# Side-chain replacements in a minibinder against a Streptomyces DUF4268 protein

The target is a DUF4268 domain-containing protein from an unclassified Streptomyces.

Target sequence: MGIFGSPGGFQIVVLEYMPLRRFGLFQILLNGWPMGDGSTTAFYPHYCDLQDLARLAESGEPHERHQLSLGDTFDHMQVDAEMTDRAILFSFRSHDENSQWREAQVDKREFLTVWSQAAACIETILAQANES

Starting binder: MTEEEVLKIREARREVKKHVQRQKDRAVARARASGLMSPEDLRELERAWDRVFRRLDRQFDALL

Structure prediction before any mutation:
Amino acid sequence: MGIFGSPGGFQIVVLEYMPLRRFGLFQILLNGWPMGDGSTTAFYPHYCDLQDLARLAESGEPHERHQLSLGDTFDHMQVDAEMTDRAILFSFRSHDENSQWREAQVDKREFLTVWSQAAACIETILAQANES
Amino acid sequence: MTEEEVLKIREARREVKKHVQRQKDRAVARARASGLMSPEDLRELERAWDRVFRRLDRQFDALL
Repeated sequence: MGIFGSPGGFQIVVLEYMPLRRFGLFQILLNGWPMGDGSTTAFYPHYCDLQDLARLAESGEPHERHQLSLGDTFDHMQVDAEMTDRAILFSFRSHDENSQWREAQVDKREFLTVWSQAAACIETILAQANES
Repeated sequence: MTEEEVLKIREARREVKKHVQRQKDRAVARARASGLMSPEDLRELERAWDRVFRRLDRQFDALL
């Protein structure tokens, strides 16, 4: 398990607490805001979703968009990502009340480094779960 | 559920909450130090983290 990225900035959290079931806490932290509500989740769908985002960060054109499914699963949060020249512009909002849209920019190089570390962690968790 | 599995879940609960608390503390400290957050924004940030803790407690309670 691990926490990757800069404290109070952009981070990805992968905390396994049910290794036999490939489940745990997966969070994206944008400027210290937690995406999602801390619900136990399967890691594989998020792994696939973030791999798609990583492909866009590597080779996507400016203004290409990706909607993360993290917020749609448990807490009705919306998280949209849009490519710029050098960064990913995240826009996010909770559906809980009249919550406001907020933004965070993450440098593409930083995103790819942090995701690479988190992805390797998830791959290890999934491989170990399959051996059980 | 085996006794070993129960112990692993309880240990995971302590470790997860410790890590999440550290992330909350750092996020709130950075937000306050920035000077860019209104009092209302800071309260919303803290409520977002409090929701995470309540959900974690519910999830772990349900596992046991």

All structures and binding effects described here were predicted by computation, and none was measured.

## A12Y

Binder Ala12, in the first helix, rested against target Tyr17. Replacing it with tyrosine was predicted to be damaging, so the starting design remained the baseline. The variant could not be placed reliably on the target. The ring may have been too bulky, though no contacts were available to confirm that.

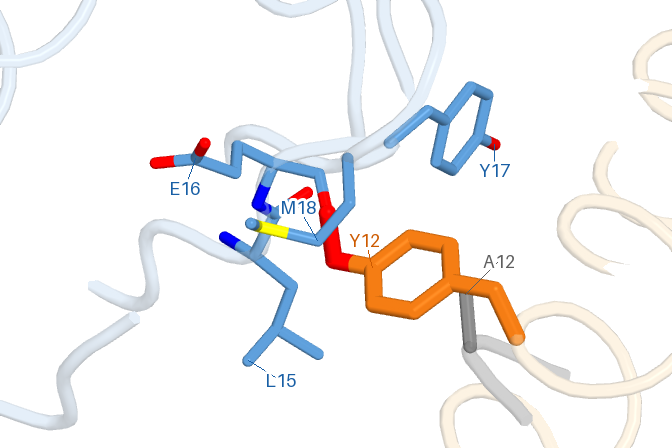
A12Y near target Leu15, Glu16, Tyr17 and Met18, with the old side chain gray, the new one orange and target residues blue. Dashes in these pictures mark polar contacts in a single prediction; only those that persist from model to model count as bonds in the text.

## M37F

Binder Met37, in the loop between the helices, lay against target Trp33. With phenylalanine there, the variant ranked worse and was dropped. Its binding geometry was uncertain, so one can only guess that a rigid ring fitted less easily than flexible methionine.

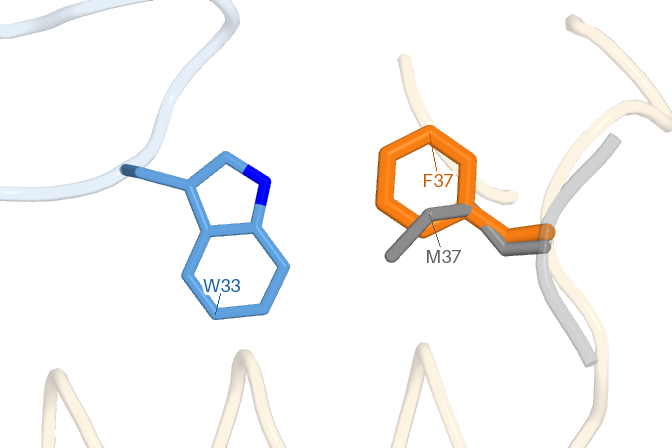
M37F beside target Trp33.

## H19V

Binder His19, in the first helix, touched Ile3 and Leu15 on the target's strands. Valine was predicted to strengthen binding greatly, and this variant became the baseline.

Val19 met target Met1 and Ile3, while binder Gln23 lost its contact with target Ile3 and its hydrogen bond to Gln11. A small nonpolar side chain probably suited this greasy patch better than a polar ring, which is costly to shield from water.

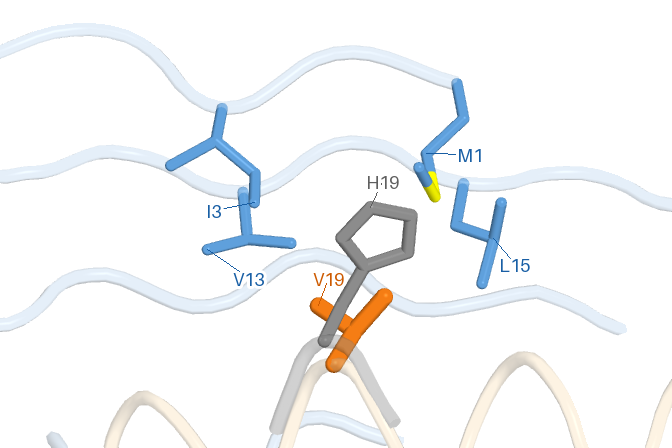
H19V with target Met1, Ile3, Val13 and Leu15.

## Q23R/E40Q/L45Q

Binder Gln23 touched target Leu29. In the second helix, Glu40 only grazed target Asn98, and Leu45 leaned on target Trp33. Computed binding went down sharply with these three replacements, and the baseline stood.

Arg23 reached target Ile3, and Gln40 stayed peripheral. Gln45 kept the Trp33 contact and added a hydrogen bond to the backbone of target Gly32. Putting charged or polar groups against hydrophobic surface may have been costly, but the individual effects could not be separated.

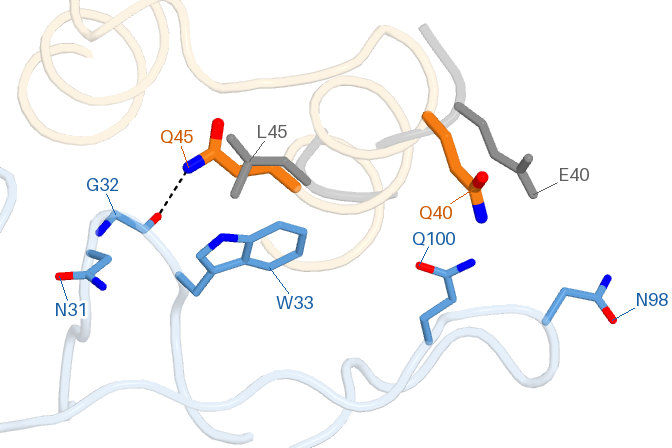
L45Q and E40Q with target Gly32, Trp33 and Asn98.

## Q23L/W49H/R55K

Binder Gln23 again started against target Leu29. Binder Trp49 covered target Gln27, Leu29 and Pro34 and hydrogen-bonded to the Gly32 backbone. Binder Arg55 touched target Ser39, formed a salt bridge with Asp37 and bonded to the Asp72 backbone. The variant was superior by the score, and all three replacements entered the baseline.

Leu23 contacted both Val13 and Leu29 of the target, a plausible hydrophobic gain. The smaller His49 retained the Gly32 bond and the Pro34 contact, while Lys55 lay along target Asp37, Gly38 and Ser39. No single replacement could be credited.

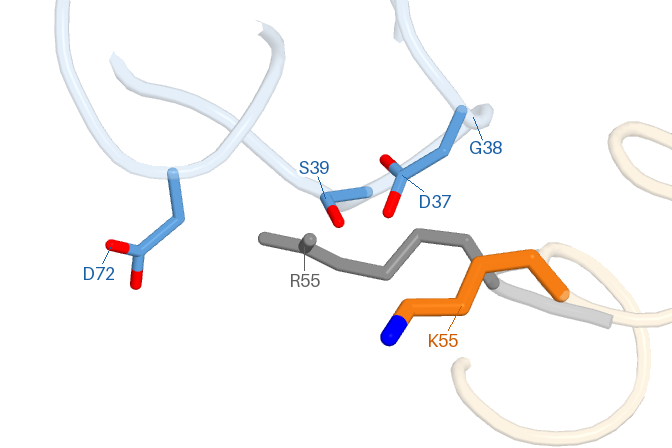
R55K with target Asp37, Gly38, Ser39 and Asp72.

## K8N/V52H

Binder Lys8 brushed target Pro19, and binder Val52 sat against target Pro34 and Asp37. This pair of replacements was predicted to weaken binding and was not kept.

Asn8 made no lasting contact. His52 spread further along the target loop and hydrogen-bonded to the Gly36 and Asp37 backbones, but binder Lys55 lost target Gly38 and Ser39. The new bonds may not have repaid the cost of burying a larger, polar group.

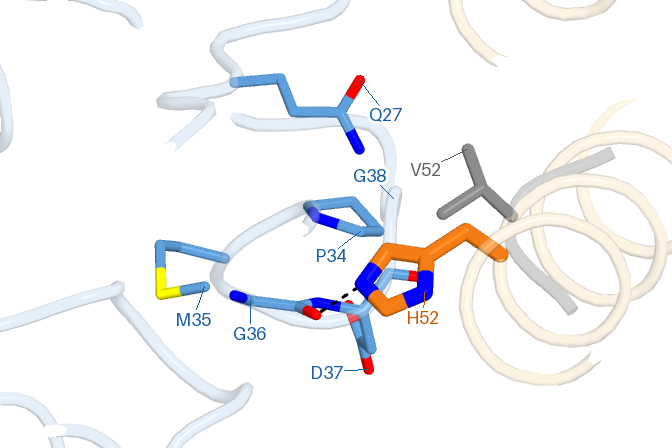
V52H with target Pro34, Gly36, Asp37 and Gly38.

## V16I/L23W/L56Q

Binder Val16 touched target Leu15 and Tyr17, and Leu23 touched target Val13 and Leu29. Binder Leu56 lay just within reach of target Tyr17, Leu25 and Gly38. The variant ranked far worse, leaving the baseline unchanged.

On the target, Ile16 traded Tyr17 for Leu25, Trp23 traded Leu29 for Ile3, and Gln56 met Gly38. Binder Val19 also lost target Leu15. Crowding by tryptophan was one possible cause, and the loss of a nonpolar group at position 56 was another.

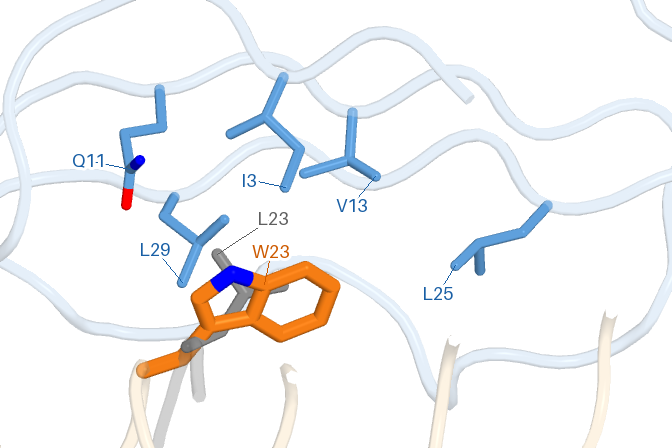
L23W with target Ile3, Val13 and Leu29.

## Q59F

Binder Gln59, late in the second helix, touched target Ser39 and hydrogen-bonded to the side chain and backbone of Thr40. Phenylalanine was predicted to be tolerated, with no clear gain, and was not adopted. Its ring lay against target Tyr17 and Thr40, perhaps compensating for the lost hydrogen bonds.

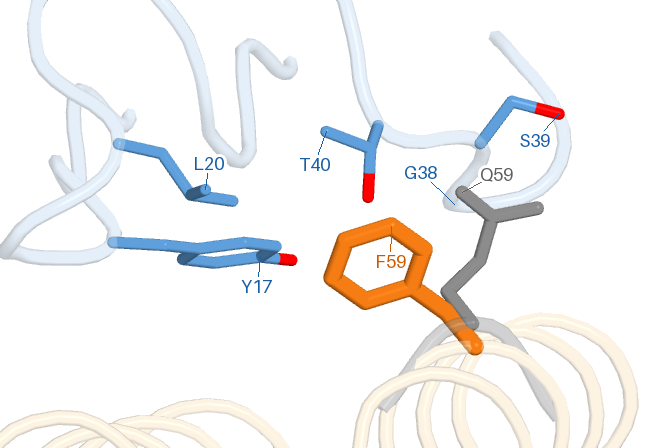
Q59F with target Tyr17, Ser39 and Thr40.

## R22E/L36E/A48S

Binder Arg22 skimmed target Ile3, Leu36 in the binder's loop had no persistent partner, and binder Ala48 touched target Trp33 and Pro34. Computed binding stayed about level, and the baseline was retained.

Neither new glutamate engaged the target. Ser48 kept only Pro34, and binder Glu44 lost its salt bridge to target Arg102. Two peripheral changes and one small substitution apparently disturbed little that mattered.

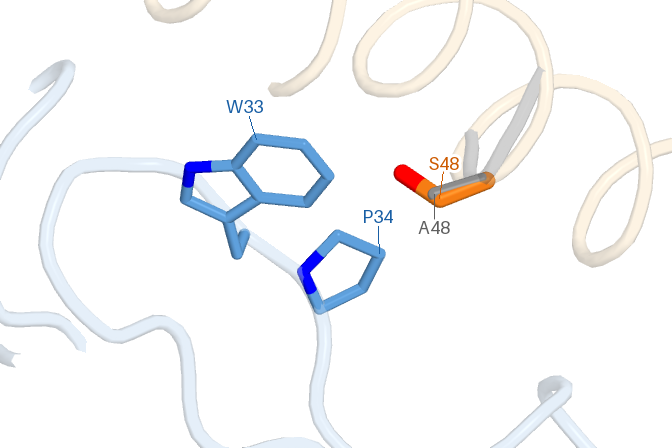
A48S with target Trp33 and Pro34.

## L63W

Leu63, near the binder's C-terminus, had no stable target contact in this baseline. The tryptophan variant ranked about the same and was set aside. Trp63 reached target Tyr17, Leu20 and Thr40, while binder Lys55 lost target Gly38. The contacts did not explain why the extra surface brought no benefit.

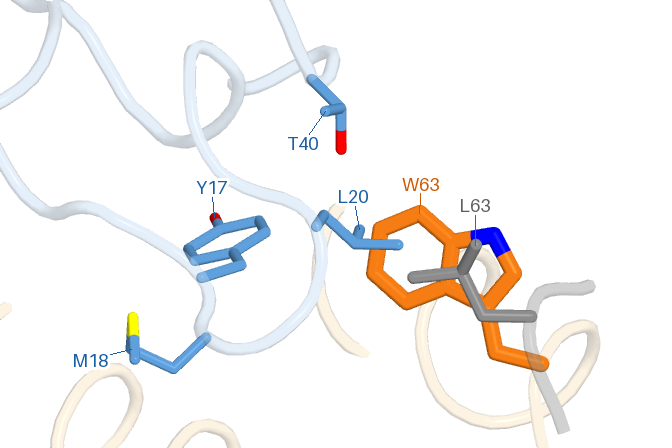
L63W with target Tyr17, Leu20 and Thr40.

## E15R/R26E

In the binder's first helix, Glu15 had no regular partner, and Arg26 rested on target Pro7. The two charge reversals were together predicted to be advantageous, and both joined the baseline.

Arg15 formed a salt bridge with target Glu16, while Glu26 kept the Pro7 contact. Binder Glu5 gained a salt bridge to target Arg21, and binder Val16 moved from target Leu15 and Tyr17 to Glu16. Better charge pairing was a likely reason, although neither replacement was tested alone.

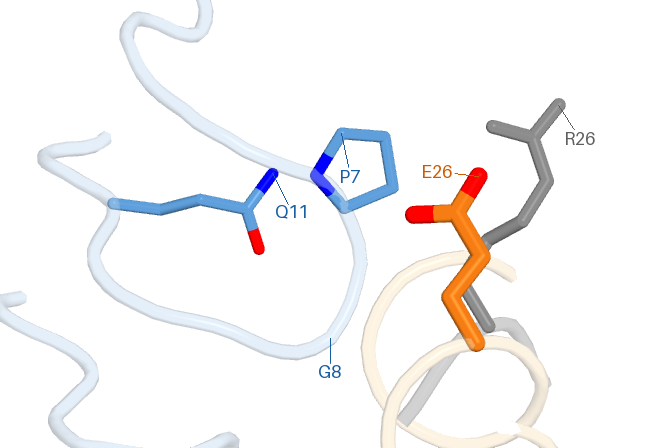
R26E with target Pro7, Gly8 and Gln11.

## L23H

Binder Leu23 lay against target Val13 and Leu29. Histidine was predicted to be severely damaging, so leucine stayed.

His23 touched both residues and target Ile3 as well, but the salt bridges from binder Glu5 and Arg15 disappeared. This lone replacement suggested that the hydrophobic strand surface preferred an aliphatic side chain to a polar ring, even one that reached more neighbours.

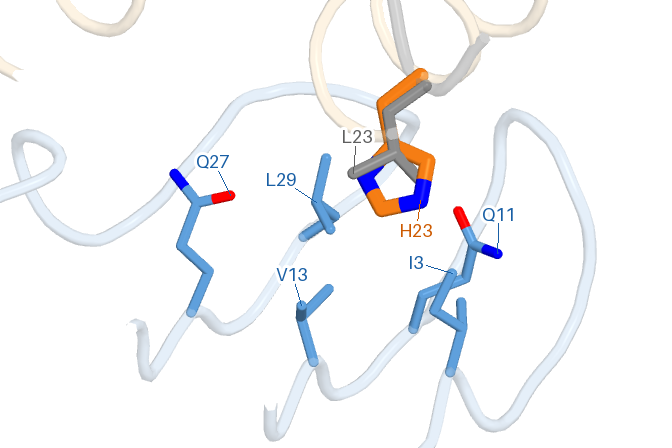
L23H with target Ile3, Val13 and Leu29.

## D41I/A48V/H49L

Binder Asp41 formed a salt bridge with target Arg102, and Ala48 touched target Trp33 and Pro34. Binder His49 contacted target Pro34 and bonded to the Gly32 backbone. The variant was far inferior by the score and was discarded.

The binder shifted on the target. Val48 and Leu49 kept the nonpolar contacts, but Leu49 could not make the hydrogen bond, and Ile41 had only slight contact with target Trp33 and Arg102. The binder's Glu5 and Arg15 bridges also broke. Lost polar anchors, or the added bulk at position 48, may have caused the shift.

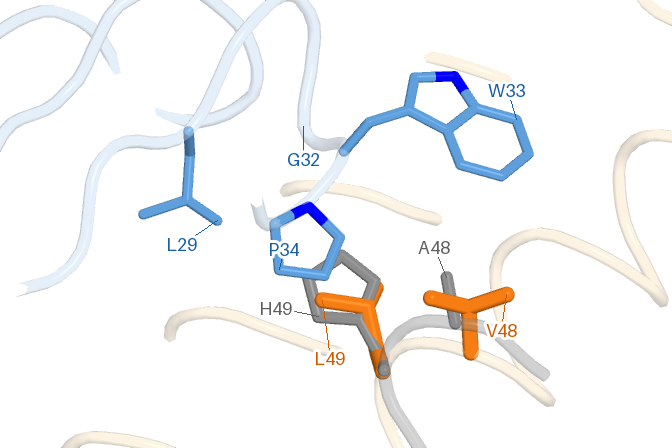
H49L and A48V with target Gly32, Trp33 and Pro34.

## E26A/K55A/Q59N

Binder Glu26 touched target Pro7, Lys55 now formed a salt bridge with target Asp37, and Gln59 lay against target Phe23. Shortening all three left computed binding essentially unchanged, and the baseline was kept.

Each smaller residue still touched its partner, and Asn59 added a hydrogen bond to target Ser39. The Asp37 salt bridge was therefore probably dispensable, at least in this combination.

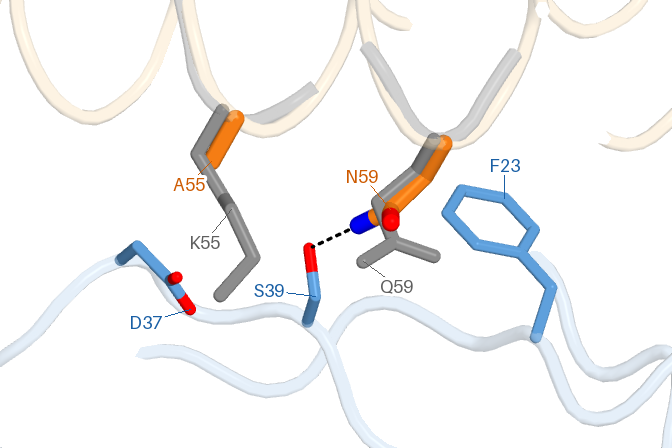
Q59N and K55A with target Phe23, Asp37 and Ser39.

## R30L/H49E/K55Y

Binder Arg30 hydrogen-bonded to the backbone of target Pro7 and touched Gly8. Binder His49 engaged target Gly32 and Pro34, and Lys55 paired with target Asp37. These replacements were predicted to weaken binding greatly and were not carried forward.

No dependable arrangement of the complex emerged, so the cause remained open. One possibility is that glutamate, unlike tryptophan or histidine, could not ordinarily donate a hydrogen bond to the Gly32 backbone.

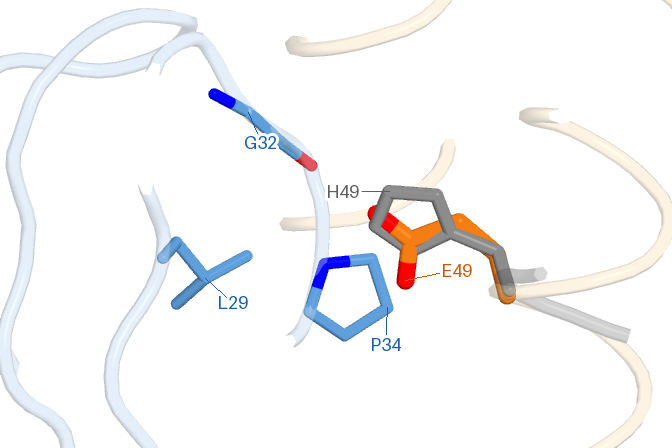
H49E with target Leu29, Gly32 and Pro34.

## F60K

Binder Phe60, in the second helix, rested against target Phe23. With lysine there, computed binding went down, and phenylalanine was retained. Lys60 found no consistent partner, and the binder's Glu5 and Arg15 salt bridges were lost. The aromatic contact may have helped hold this end of the binder in position.

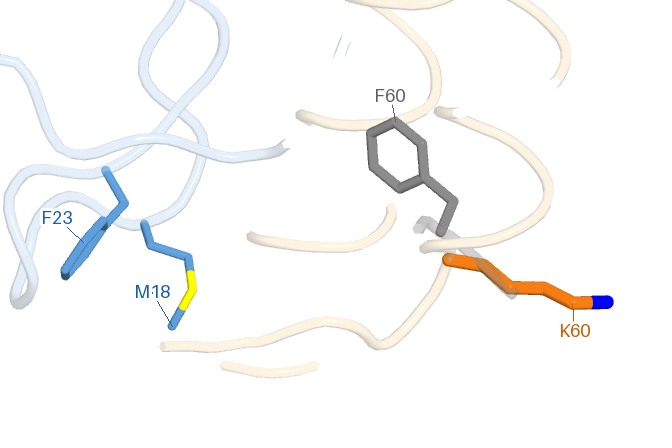
F60K with target Met18 and Phe23.

## The resulting design and what the target favors

The best design carried E15R/H19V/Q23L/R26E/W49H/R55K. It ranked far better than the start, and its interface was predicted with confidence.

Final binder: MTEEEVLKIREARRRVKKVVQRLKDEAVARARASGLMSPEDLRELERAHDRVFRKLDRQFDALL

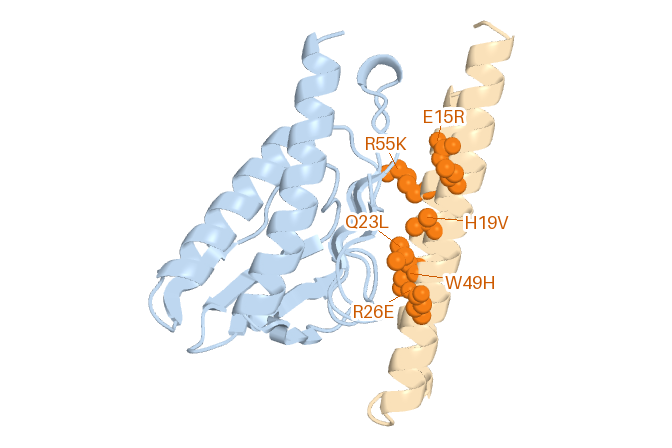
The final complex, with the target pale blue, the binder pale orange and side chains differing from the start shown as orange spheres.

The predictions favored compact aliphatic residues at binder positions 19 and 23, facing target Ile3, Val13, Leu15 and Leu29. Histidine fared much worse at both. They also favored Phe60 over lysine against target Phe23, and keeping Ala12 and Met37 over the aromatic replacements tried.

Along the target loop from Gly32 to Asp37, the preferred designs had a hydrogen-bond donor at binder position 49, a small residue at 48, and nonpolar Leu45 and Val52. They also paired binder Arg15 with target Glu16, Glu5 with Arg21, and Asp41 with Arg102. These preferences were less certain because the evidence came from combined replacements.

Binder positions 22, 26, 36, 55, 59 and 63 accepted some change with little predicted effect. Overall, the predictions favored matching size and polarity to each patch, and avoiding bulky or polar groups on the hydrophobic strands, even where they would add contacts.